# Antibody Fv variants against an Alcanivorax two-component hybrid sensor and regulator

The target was a two-component hybrid sensor and regulator from Alcanivorax.

Target sequence, possibly a single domain: MQDGSLLDAELVSELQEIMGQNFQMLVESFRRDGEQRLAAMEKALKAEDKEALRRQAHSLKGSSSNLGAVRVVDVCVALELAVSNRELANVPVLLECLKQQFRQACTALQACLA

Starting Fv: VH: QVQLQESGPGLVKPSETLSLTCTVSGFIVSSGELHWVRQAPGKGLEWLGVIGYYGVTDYNTPFTSRLTISVDTSKNQFSLKLSSVTAADTAVYYCARGVIFALDHWGQGTLVTVSS VL: EIVLTQSPDFQSVTPKEKVTITCRASQSVSNKFHWYQQKPDQSPKLLIKHASTLESGIPSRFSGSGSGTDFTLTINSLEAEDAATYYCQQGADNKLTFGQGTKLEIK

Predicted starting complex, target first:
């Protein structure tokens, strides 16, 4: 049960070296901000607010790319495309996948803090 | 050693597209966080936008409709295109590398003048 | 948009004195905050990253402090080569803004 593809290990290693003690704060900020964005996406889905959904996915994609959370980036891309292509039947499944990948990314990033 | 150098025409006519290229050495453009910043003569620094890992872009709000930042991995370059320019776009343009938005390496800058 | 306001805009200073430049953000930026030095006809140079971390190769007379909305750059015993314009910058929410700049001149 090893998944070496949850994080871009080379990027994470470079960030840890360059940021030093600031890396912990970056990881904590990512977790808190990402949780708020996922909650906002659920709210947008229930309200059928497609643009709010797309904007939140775009923002999470940005922060995830900065930390090498490659699986989260992939799902954010798929979610943005589903909204743009009006394939909205896929959005609930993609949002559940996004929550799962985000939790796994946060766990992997926390493990880098040890 | 990380190095960046801007290139492109120094004069652009109003309403045309400003196009600049940044040649990068010491790292691969697809593995970097790459910014454009400009400075009008006698003025302060103005951030234009970024292209980061996996091609993710963000632009300063006033420029979202006119600005495109892209990479060319075969030439280890990234570029800026700014459409519909006016005299207000006259500035020194810098490319820079960032690490979580701390811009730790800068090009020398290139002056672009928008004039008829 | 997060606005950064530097103070002062200009300061004429005597060598060996302590210099303090402040920067106030219109909303919290946590420690996503940096300082740059720009000498005439040169590119900006990163001095302080993440509010208080000194960039490699920068003299120890430079220091940064603050968090949230209020940040300070300090030069503890000014040298003639420190005559330059100093900019603060924030990077919250994947976007950047710069302060308007503070010009330091040597008396």
């Amino acid at each position: 049960m090893q998944d070496g593809s949850l994080l871009d290990a080379e990027l994470v290693s470079e960030l840890q070296e360059i940021m030093g003690q600031n890396f912990q704060m970056l990881v904590e900020s990512f977790r808190r901000d990402g949780e708020q964005r996922l909650a906002a996406m659920e709210k947008a889905l229930k309200a059928e607010d497609k643009e709010a959904l797309r904007r939140q996915a775009h923002s999470l994609k940005g922060s995830s790319s900065n930390l090498g959370a490659v699986r989260v980036v992939d799902v954010c891309v798929a979610l943005e495309l589903a909204v743009s292509n009006r394939e909205l039947a896929n959005v609930p499944v993609l949002l559940e996948c996004l929550k799962q990948q985000f939790r796994q990314a946060c766990t992997a990033l926390q493990a880098c803090l040890a | 050693q990380v190095q960046l150098q801007e290139s492109g025409p120094g004069l652009v006519k109003p309403s045309e597209t400003l196009s600049l290229t940044c040649t990068v050495s010491g790292f691969i453009v697809s593995s970097g966080e790459l910014h454009w910043v400009r400075q009008a003569p006698g003025k302060g620094l103005e951030w234009l936008g970024v292209i980061g890992y996996y091609g993710v872009t963000d632009y300063n709000t006033p420029f979202t409709s006119r600005l495109t930042i892209s990479v060319d991995t075969s030439k280890n370059q990234f570029s800026l295109k700014l459409s519909s320019v006016t005299a207000a776009d006259t500035a020194v343009y810098y490319c820079a590398r960032g690490v979580i938005f701390a811009l730790d390496h800068w090009g020398q800058g290139t002056l672009v003048t928008v004039s008829s | 948009e997060i606005v950064l306001t530097q103070s002062p805009d200009f300061q004429s200073v005597t060598p060996k004195e302590k210099v303090t430049i402040t920067c106030r953000a219109s909303q919290s930026v946590s420690n996503k905050f940096h300082w740059y030095q720009q000498k005439p006809d040169q590119s900006p140079k990163l001095l302080i990253k993440h509010a208080s971390t000194l960039e490699s190769g920068i003299p120890s007379r430079f220091s940064g402090s603050g968090s949230g909305t209020d940040f300070t750059l300090t030069i503890n015993s000014l040298e003639a080569e420190d005559a330059a314009t100093y900019y603060c910058q924030q990077g919250a929410d994947n976007k950047l803004t710069f302060g308007q700049g503070t010009k330091l001149e040597i008396k």

All structures and effects on binding described here were predicted by computation, and none was measured in an experiment.

## CDR-L2 and CDR-H2

Round 1 made the light-chain edit His50Leu in CDR-L2 (residues are numbered sequentially along each chain), and the variant was about level with the starting design by the score. Histidine had rested against target Met19 and Asn22, whereas leucine lay against target Asn22, Met25 and Leu26. Elsewhere, heavy-chain Val99 reached target Met19, light-chain Lys32 formed a salt bridge with target Asp33, and light-chain Lys49 hydrogen-bonded to the backbone of target Ile18. These added contacts brought no net advantage, so the starting design remained the baseline, the best design so far.

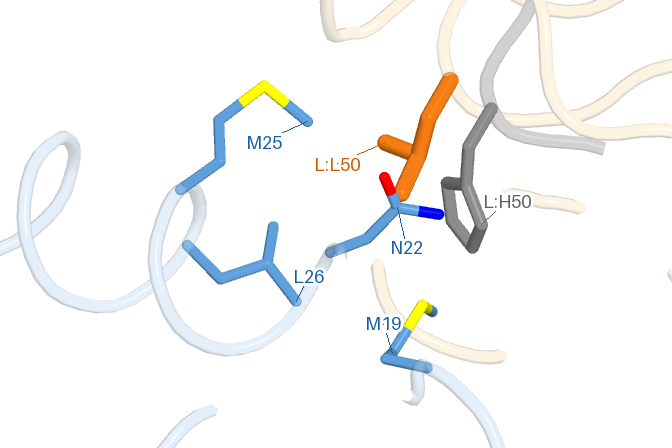
Light-chain His50Leu is shown with the old side chain in gray, the new one in orange, and target Met19, Asn22, Met25 and Leu26 in blue. These views use one predicted model apiece and draw its polar contacts as dashes; the text follows the consensus of the predictions, so the two can differ.

In round 2, heavy-chain Tyr54Ser in CDR-H2 was expected to give a much weaker binder and was set aside. The tyrosine had hydrogen-bonded to target Asp8, a loop residue, while packing against target Ser65 and Val70. The serine variant could not be placed reliably. Serine retains a hydroxyl, but probably lacked both the reach and the broad surface of the aromatic side chain.

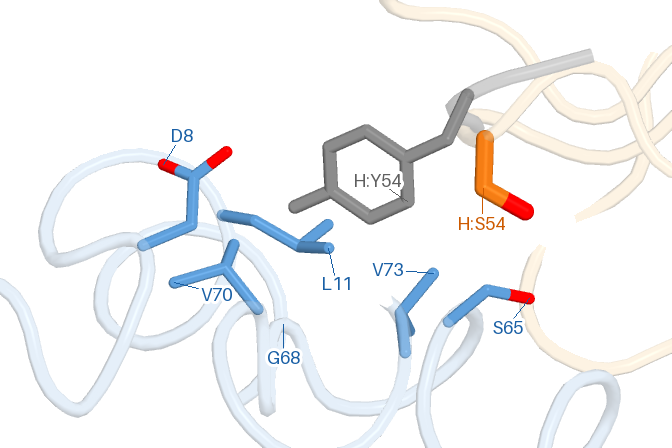
Heavy-chain Tyr54Ser is overlaid on the baseline pose, near target Asp8, Ser65, Gly68 and Val70.

## CDR-L1 and CDR-H3

Light-chain Ser30Asp in CDR-L1, the edit of round 3, was far superior by the score. Serine had made no consistent contact with the target, while aspartate formed a salt bridge with Arg32 on a target helix. The new carboxylate also lay close to the like charge of target Asp33, but attraction to the arginine apparently outweighed that repulsion. This variant became the baseline.

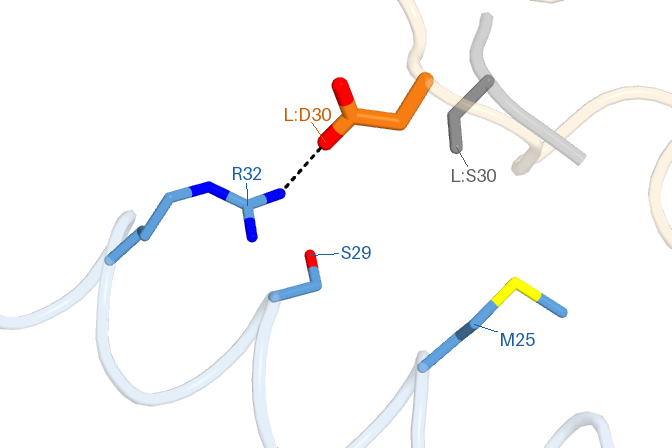
Light-chain Ser30Asp is shown beside target Met25, Ser29 and Arg32.

Round 4 introduced heavy-chain Val99Trp in CDR-H3, which was far inferior by the score and was not kept. Valine had only grazed target Leu15 and Ile18. Tryptophan packed against both and against target Glu14, but neighbouring heavy-chain Ile100 lost its contact with target Met19. The bulky indole may have gained its contacts by disturbing the fit of the rest of the loop.

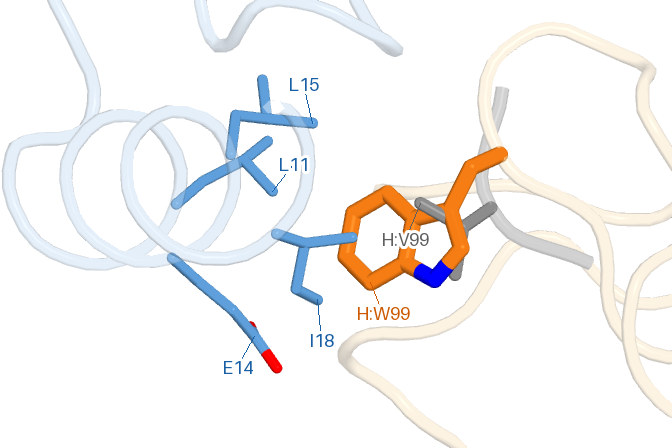
Heavy-chain Val99Trp is shown with target Leu11, Glu14, Leu15 and Ile18.

A much weaker binder was expected from round 5, which made the light-chain edit Asp30Asn. The salt bridge to target Arg32 disappeared, and asparagine found no lasting partner. Because the two side chains are nearly alike in size and shape, the comparison pointed to negative charge as the useful property here. The baseline kept its aspartate.

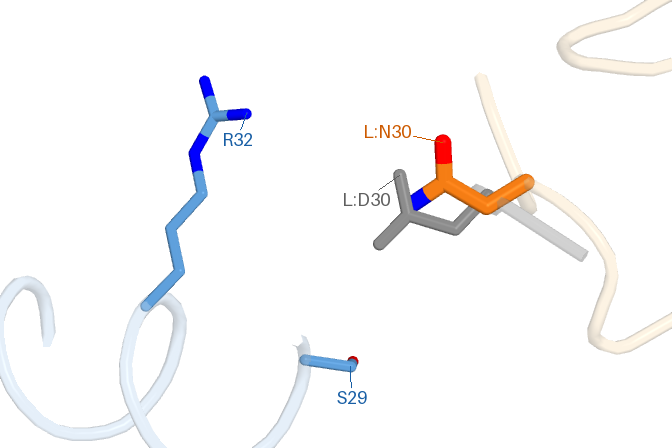
Light-chain Asp30Asn is shown next to target Ser29 and Arg32.

## CDR-L3

Round 6 tested light-chain Asp93Pro, and the score placed it far below the baseline. Aspartate had formed a salt bridge with target Arg37 and a hydrogen bond with target Ser59. No dependable pose emerged for the variant, which was dropped. A proline side chain can make neither interaction, and its ring might also have constrained the loop unfavorably.

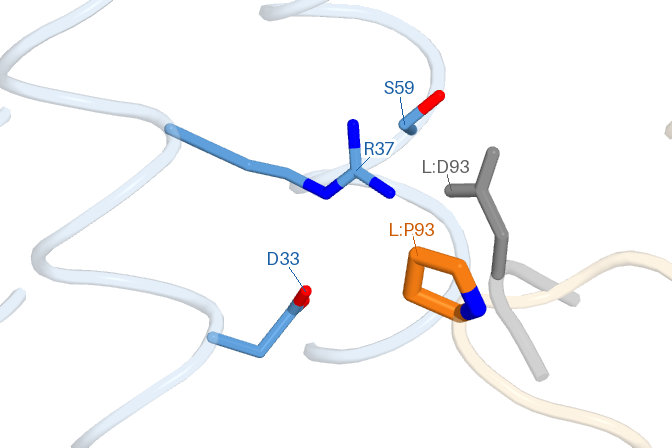
Light-chain Asp93Pro is shown with target Asp33, Arg37 and Ser59.

At the next position, light-chain Asn94Gln was expected to be a weaker binder in round 7 and was not adopted. Asparagine had hydrogen-bonded to target Asn66 and the backbone of target Ser59, while lying against target Gly62 and Ser63. Glutamine preserved that packing but exchanged the hydrogen bonds for a bond to the backbone of target Gly62, and heavy-chain Ile100 lost touch with target Met19. The extra methylene probably carried the amide out of register with its partners on this helix.

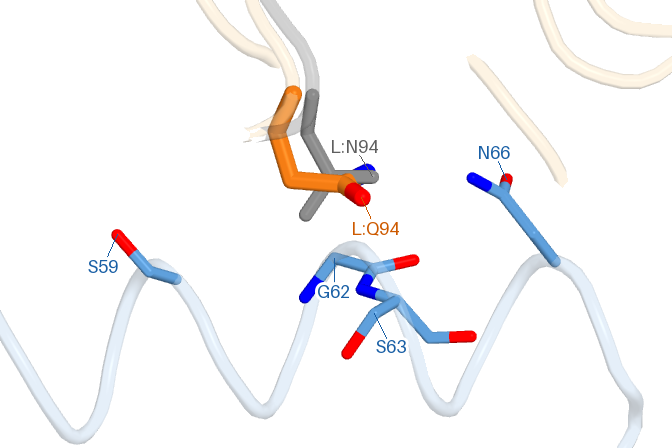
Light-chain Asn94Gln is shown against target Ser59, Gly62, Ser63 and Asn66.

## CDR-H2 and the light-chain contacts

With heavy-chain Tyr54Lys, round 8 produced a design far inferior by the score. In the baseline, tyrosine hydrogen-bonded to target Asp8 and covered target Ser65, Gly68 and Val70. Lysine could in principle pair with that aspartate, yet the variant had no well-defined pose and was discarded. A flexible, charged chain seemed a poor substitute for the flat ring.

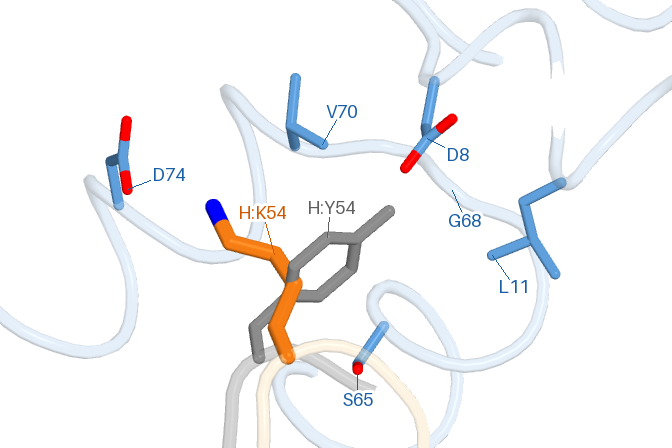
Heavy-chain Tyr54Lys is shown among target Asp8, Ser65, Val70 and Asp74.

Round 9 placed the opposite charge there, and heavy-chain Tyr54Glu was also expected to bind much more weakly. Its position on the target was uncertain, so no new contacts could be assigned. Glutamate presumably gave up the ring's packing and may have been repelled by target Asp8. Tyrosine stayed in the baseline.

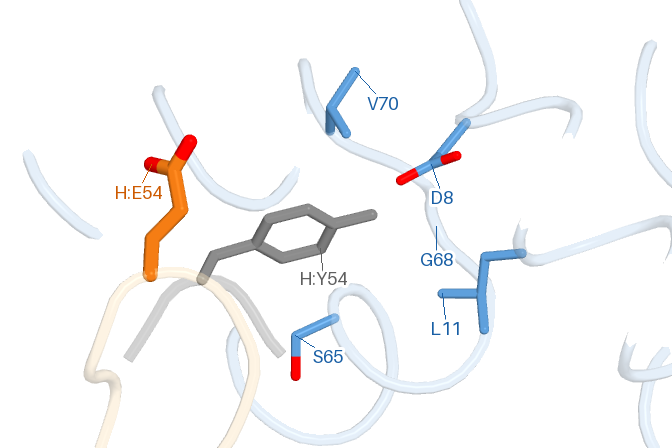
Heavy-chain Tyr54Glu is superimposed on the baseline pose, with target Asp8, Ser65, Gly68 and Val70.

The light-chain edit Asp30Ile in round 10 was far inferior by the score and was rejected. Isoleucine merely brushed target Arg32, where aspartate had made a salt bridge. Heavy-chain Tyr53 gained contact with target Ser65, but heavy-chain Ile100 lost target Met19, and light-chain Lys32 lost its hydrogen bond to target Ser29. As with asparagine, removal of the charge was the likeliest cause.

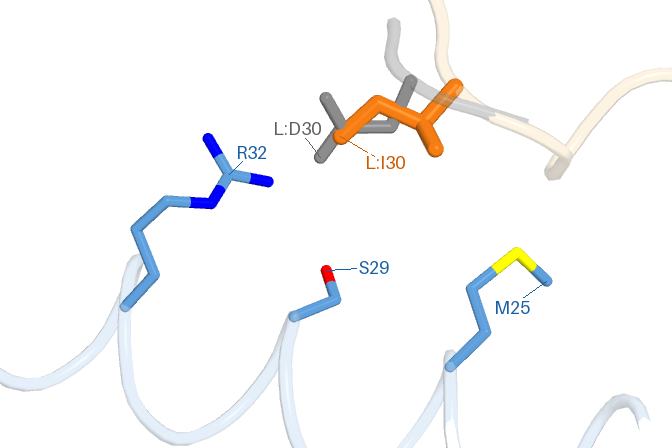
Light-chain Asp30Ile is shown near target Met25, Ser29 and Arg32.

Round 11 made light-chain Asn94Tyr, for which much weaker binding was predicted, and the baseline stood. Asparagine had fitted closely over target Gly62 and Ser63, with hydrogen bonds to either side, whereas the tyrosine variant yielded no trustworthy arrangement. Together with the glutamine result, this suggested a site with little tolerance for a larger side chain.

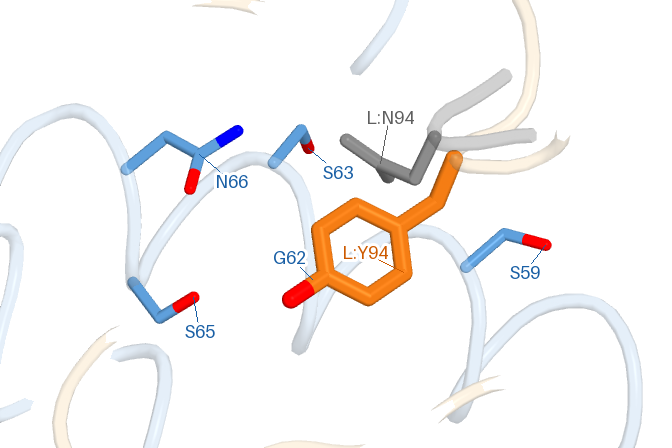
Light-chain Asn94Tyr is shown with target Ser59, Gly62, Ser63, Ser65 and Asn66.

## CDR-H3 and CDR-H2

By the score, heavy-chain Val99Glu in round 12 was far inferior, and it was not carried forward. Valine had sat at the edge of target Leu15 and Ile18, while the glutamate variant could not be positioned with confidence. A carboxylate beside these nonpolar helix residues would probably lose hydration without gaining a partner, and target Glu14 might have added repulsion.

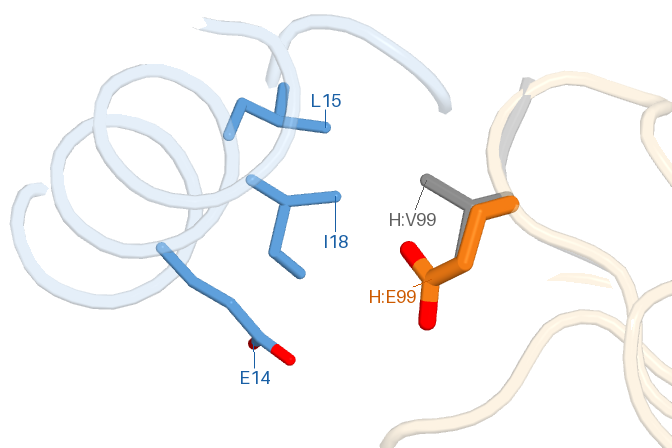
Heavy-chain Val99Glu is shown beside target Glu14, Leu15 and Ile18.

Round 13 examined heavy-chain Tyr54Ile, which was expected to be a much weaker binder and left the baseline unchanged. The variant's pose was unresolved. Isoleucine is hydrophobic, but it cannot hydrogen-bond to target Asp8 and has no flat face to lay over target Ser65, Gly68 and Val70. Small polar, positive, negative and aliphatic replacements had all fared poorly, suggesting that the site favored tyrosine's combination of ring and hydroxyl.

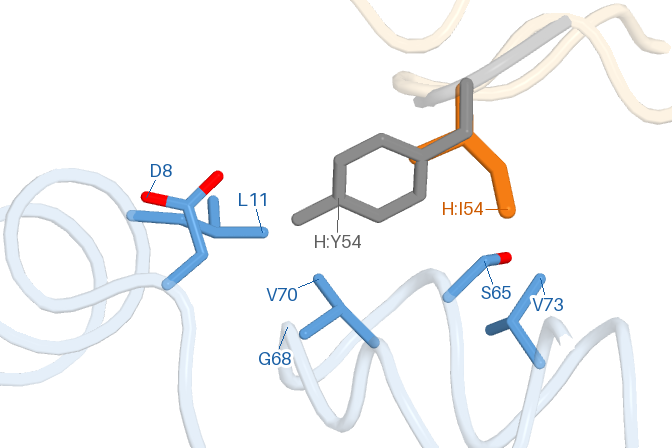
Heavy-chain Tyr54Ile is laid onto the baseline pose, alongside target Asp8, Ser65, Gly68 and Val70.

In round 14, heavy-chain Ile100Tyr in CDR-H3 was inferior by the score and was not retained. Isoleucine had nestled among target Leu15, Met19, Leu26 and Asn66, while tyrosine met target Leu26, Ser63 and Leu67. Heavy-chain Glu33, Tyr53 and Val99 gained packing against target Asn66, Ser65 and Met19, respectively. However, light-chain His50 and Thr53 both lost target Asn22, and light-chain Asn94 lost its hydrogen bond to target Asn66. The larger ring appeared to shift the interface at the light chain's expense.

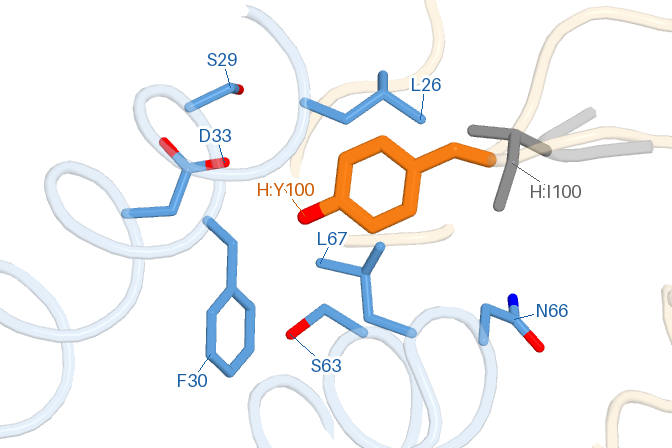
Heavy-chain Ile100Tyr is shown with target Leu26, Phe30, Ser63, Asn66 and Leu67.

## CDR-H1 and CDR-L3

Round 15 introduced heavy-chain Ser31Arg in CDR-H1, and the variant was expected to be a stronger binder. Serine had had no regular partner on the target. Arginine packed against target Glu10 and formed salt bridges with it and with target Glu14, so its length and positive charge probably brought an acidic patch within reach. The edit joined light-chain Ser30Asp in the baseline.

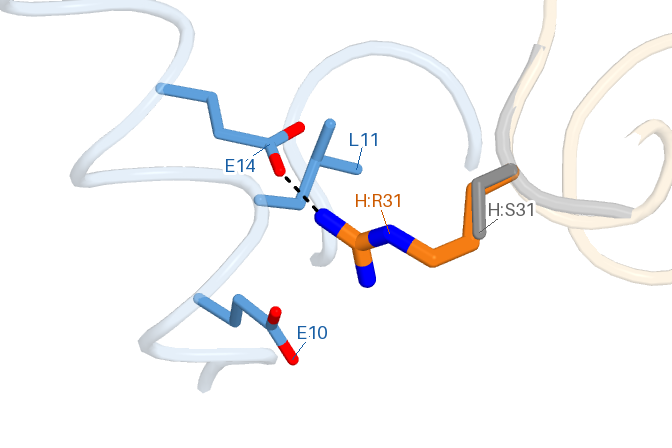
Heavy-chain Ser31Arg is shown next to target Glu10, Leu11 and Glu14.

Light-chain Leu96Ile in CDR-L3 was superior by the score in round 16 and entered the baseline. Neither leucine nor isoleucine touched the target consistently, so direct contacts did not explain the gain. An indirect effect on loop shape or on packing between the two chains was possible.

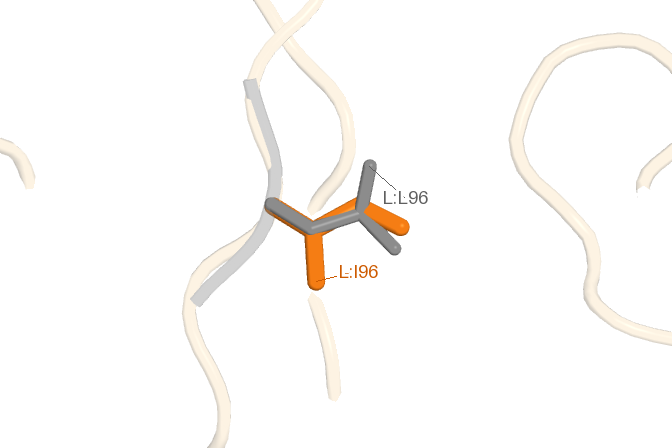
Light-chain Leu96Ile is shown with no target residue near enough to be drawn.

## The interface as a whole

The best design combined light-chain Ser30Asp, heavy-chain Ser31Arg and light-chain Leu96Ile. It was expected to be a much stronger binder than the starting Fv, and its interface was predicted with confidence. In this model, heavy-chain Arg31 paired with target Asp8 instead of Glu10 and Glu14, so its exact partner in the acidic patch remained uncertain.

Final Fv: VH: QVQLQESGPGLVKPSETLSLTCTVSGFIVSRGELHWVRQAPGKGLEWLGVIGYYGVTDYNTPFTSRLTISVDTSKNQFSLKLSSVTAADTAVYYCARGVIFALDHWGQGTLVTVSS VL: EIVLTQSPDFQSVTPKEKVTITCRASQSVDNKFHWYQQKPDQSPKLLIKHASTLESGIPSRFSGSGSGTDFTLTINSLEAEDAATYYCQQGADNKITFGQGTKLEIK

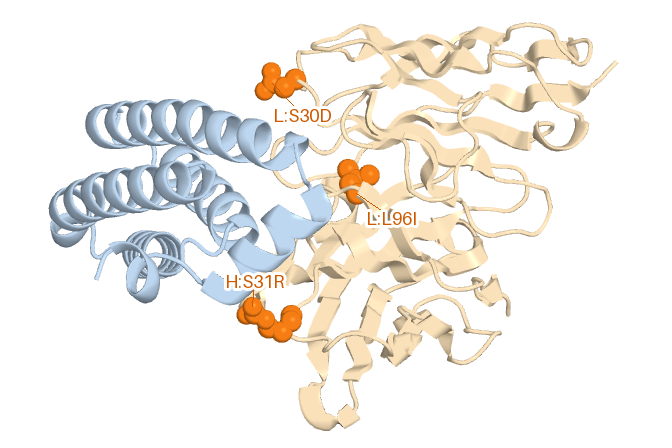
The final complex is shown with the target in pale blue, the binder in pale orange, and the side chains that differ from the start as orange spheres.

The predictions favored a binder that set compact hydrophobic side chains against the target's nonpolar helical surface, with heavy-chain Val99 at target Ile18 and heavy-chain Ile100 among target Leu15, Met19 and Leu26. They also favored tyrosine at heavy-chain position 54, spanning target Asp8 and the surface from Ser65 to Val70, and the short amide of light-chain Asn94 between target Ser59 and Asn66.

Around these contacts, complementary charges were preferred: light-chain Asp30 opposite target Arg32, light-chain Asp93 opposite target Arg37, and heavy-chain Arg31 near target Asp8, Glu10 and Glu14. Isoleucine was preferred to leucine at light-chain position 96, for no evident reason of contact.

The predictions argued against extra bulk at heavy-chain positions 99 and 100 or light-chain position 94, and against an acidic residue at heavy-chain position 99. They likewise disfavored neutralizing light-chain Asp30, placing proline at light-chain position 93, and every tested replacement of heavy-chain Tyr54. Additional contacts were not sufficient for stronger predicted binding, particularly when existing ones were lost in exchange.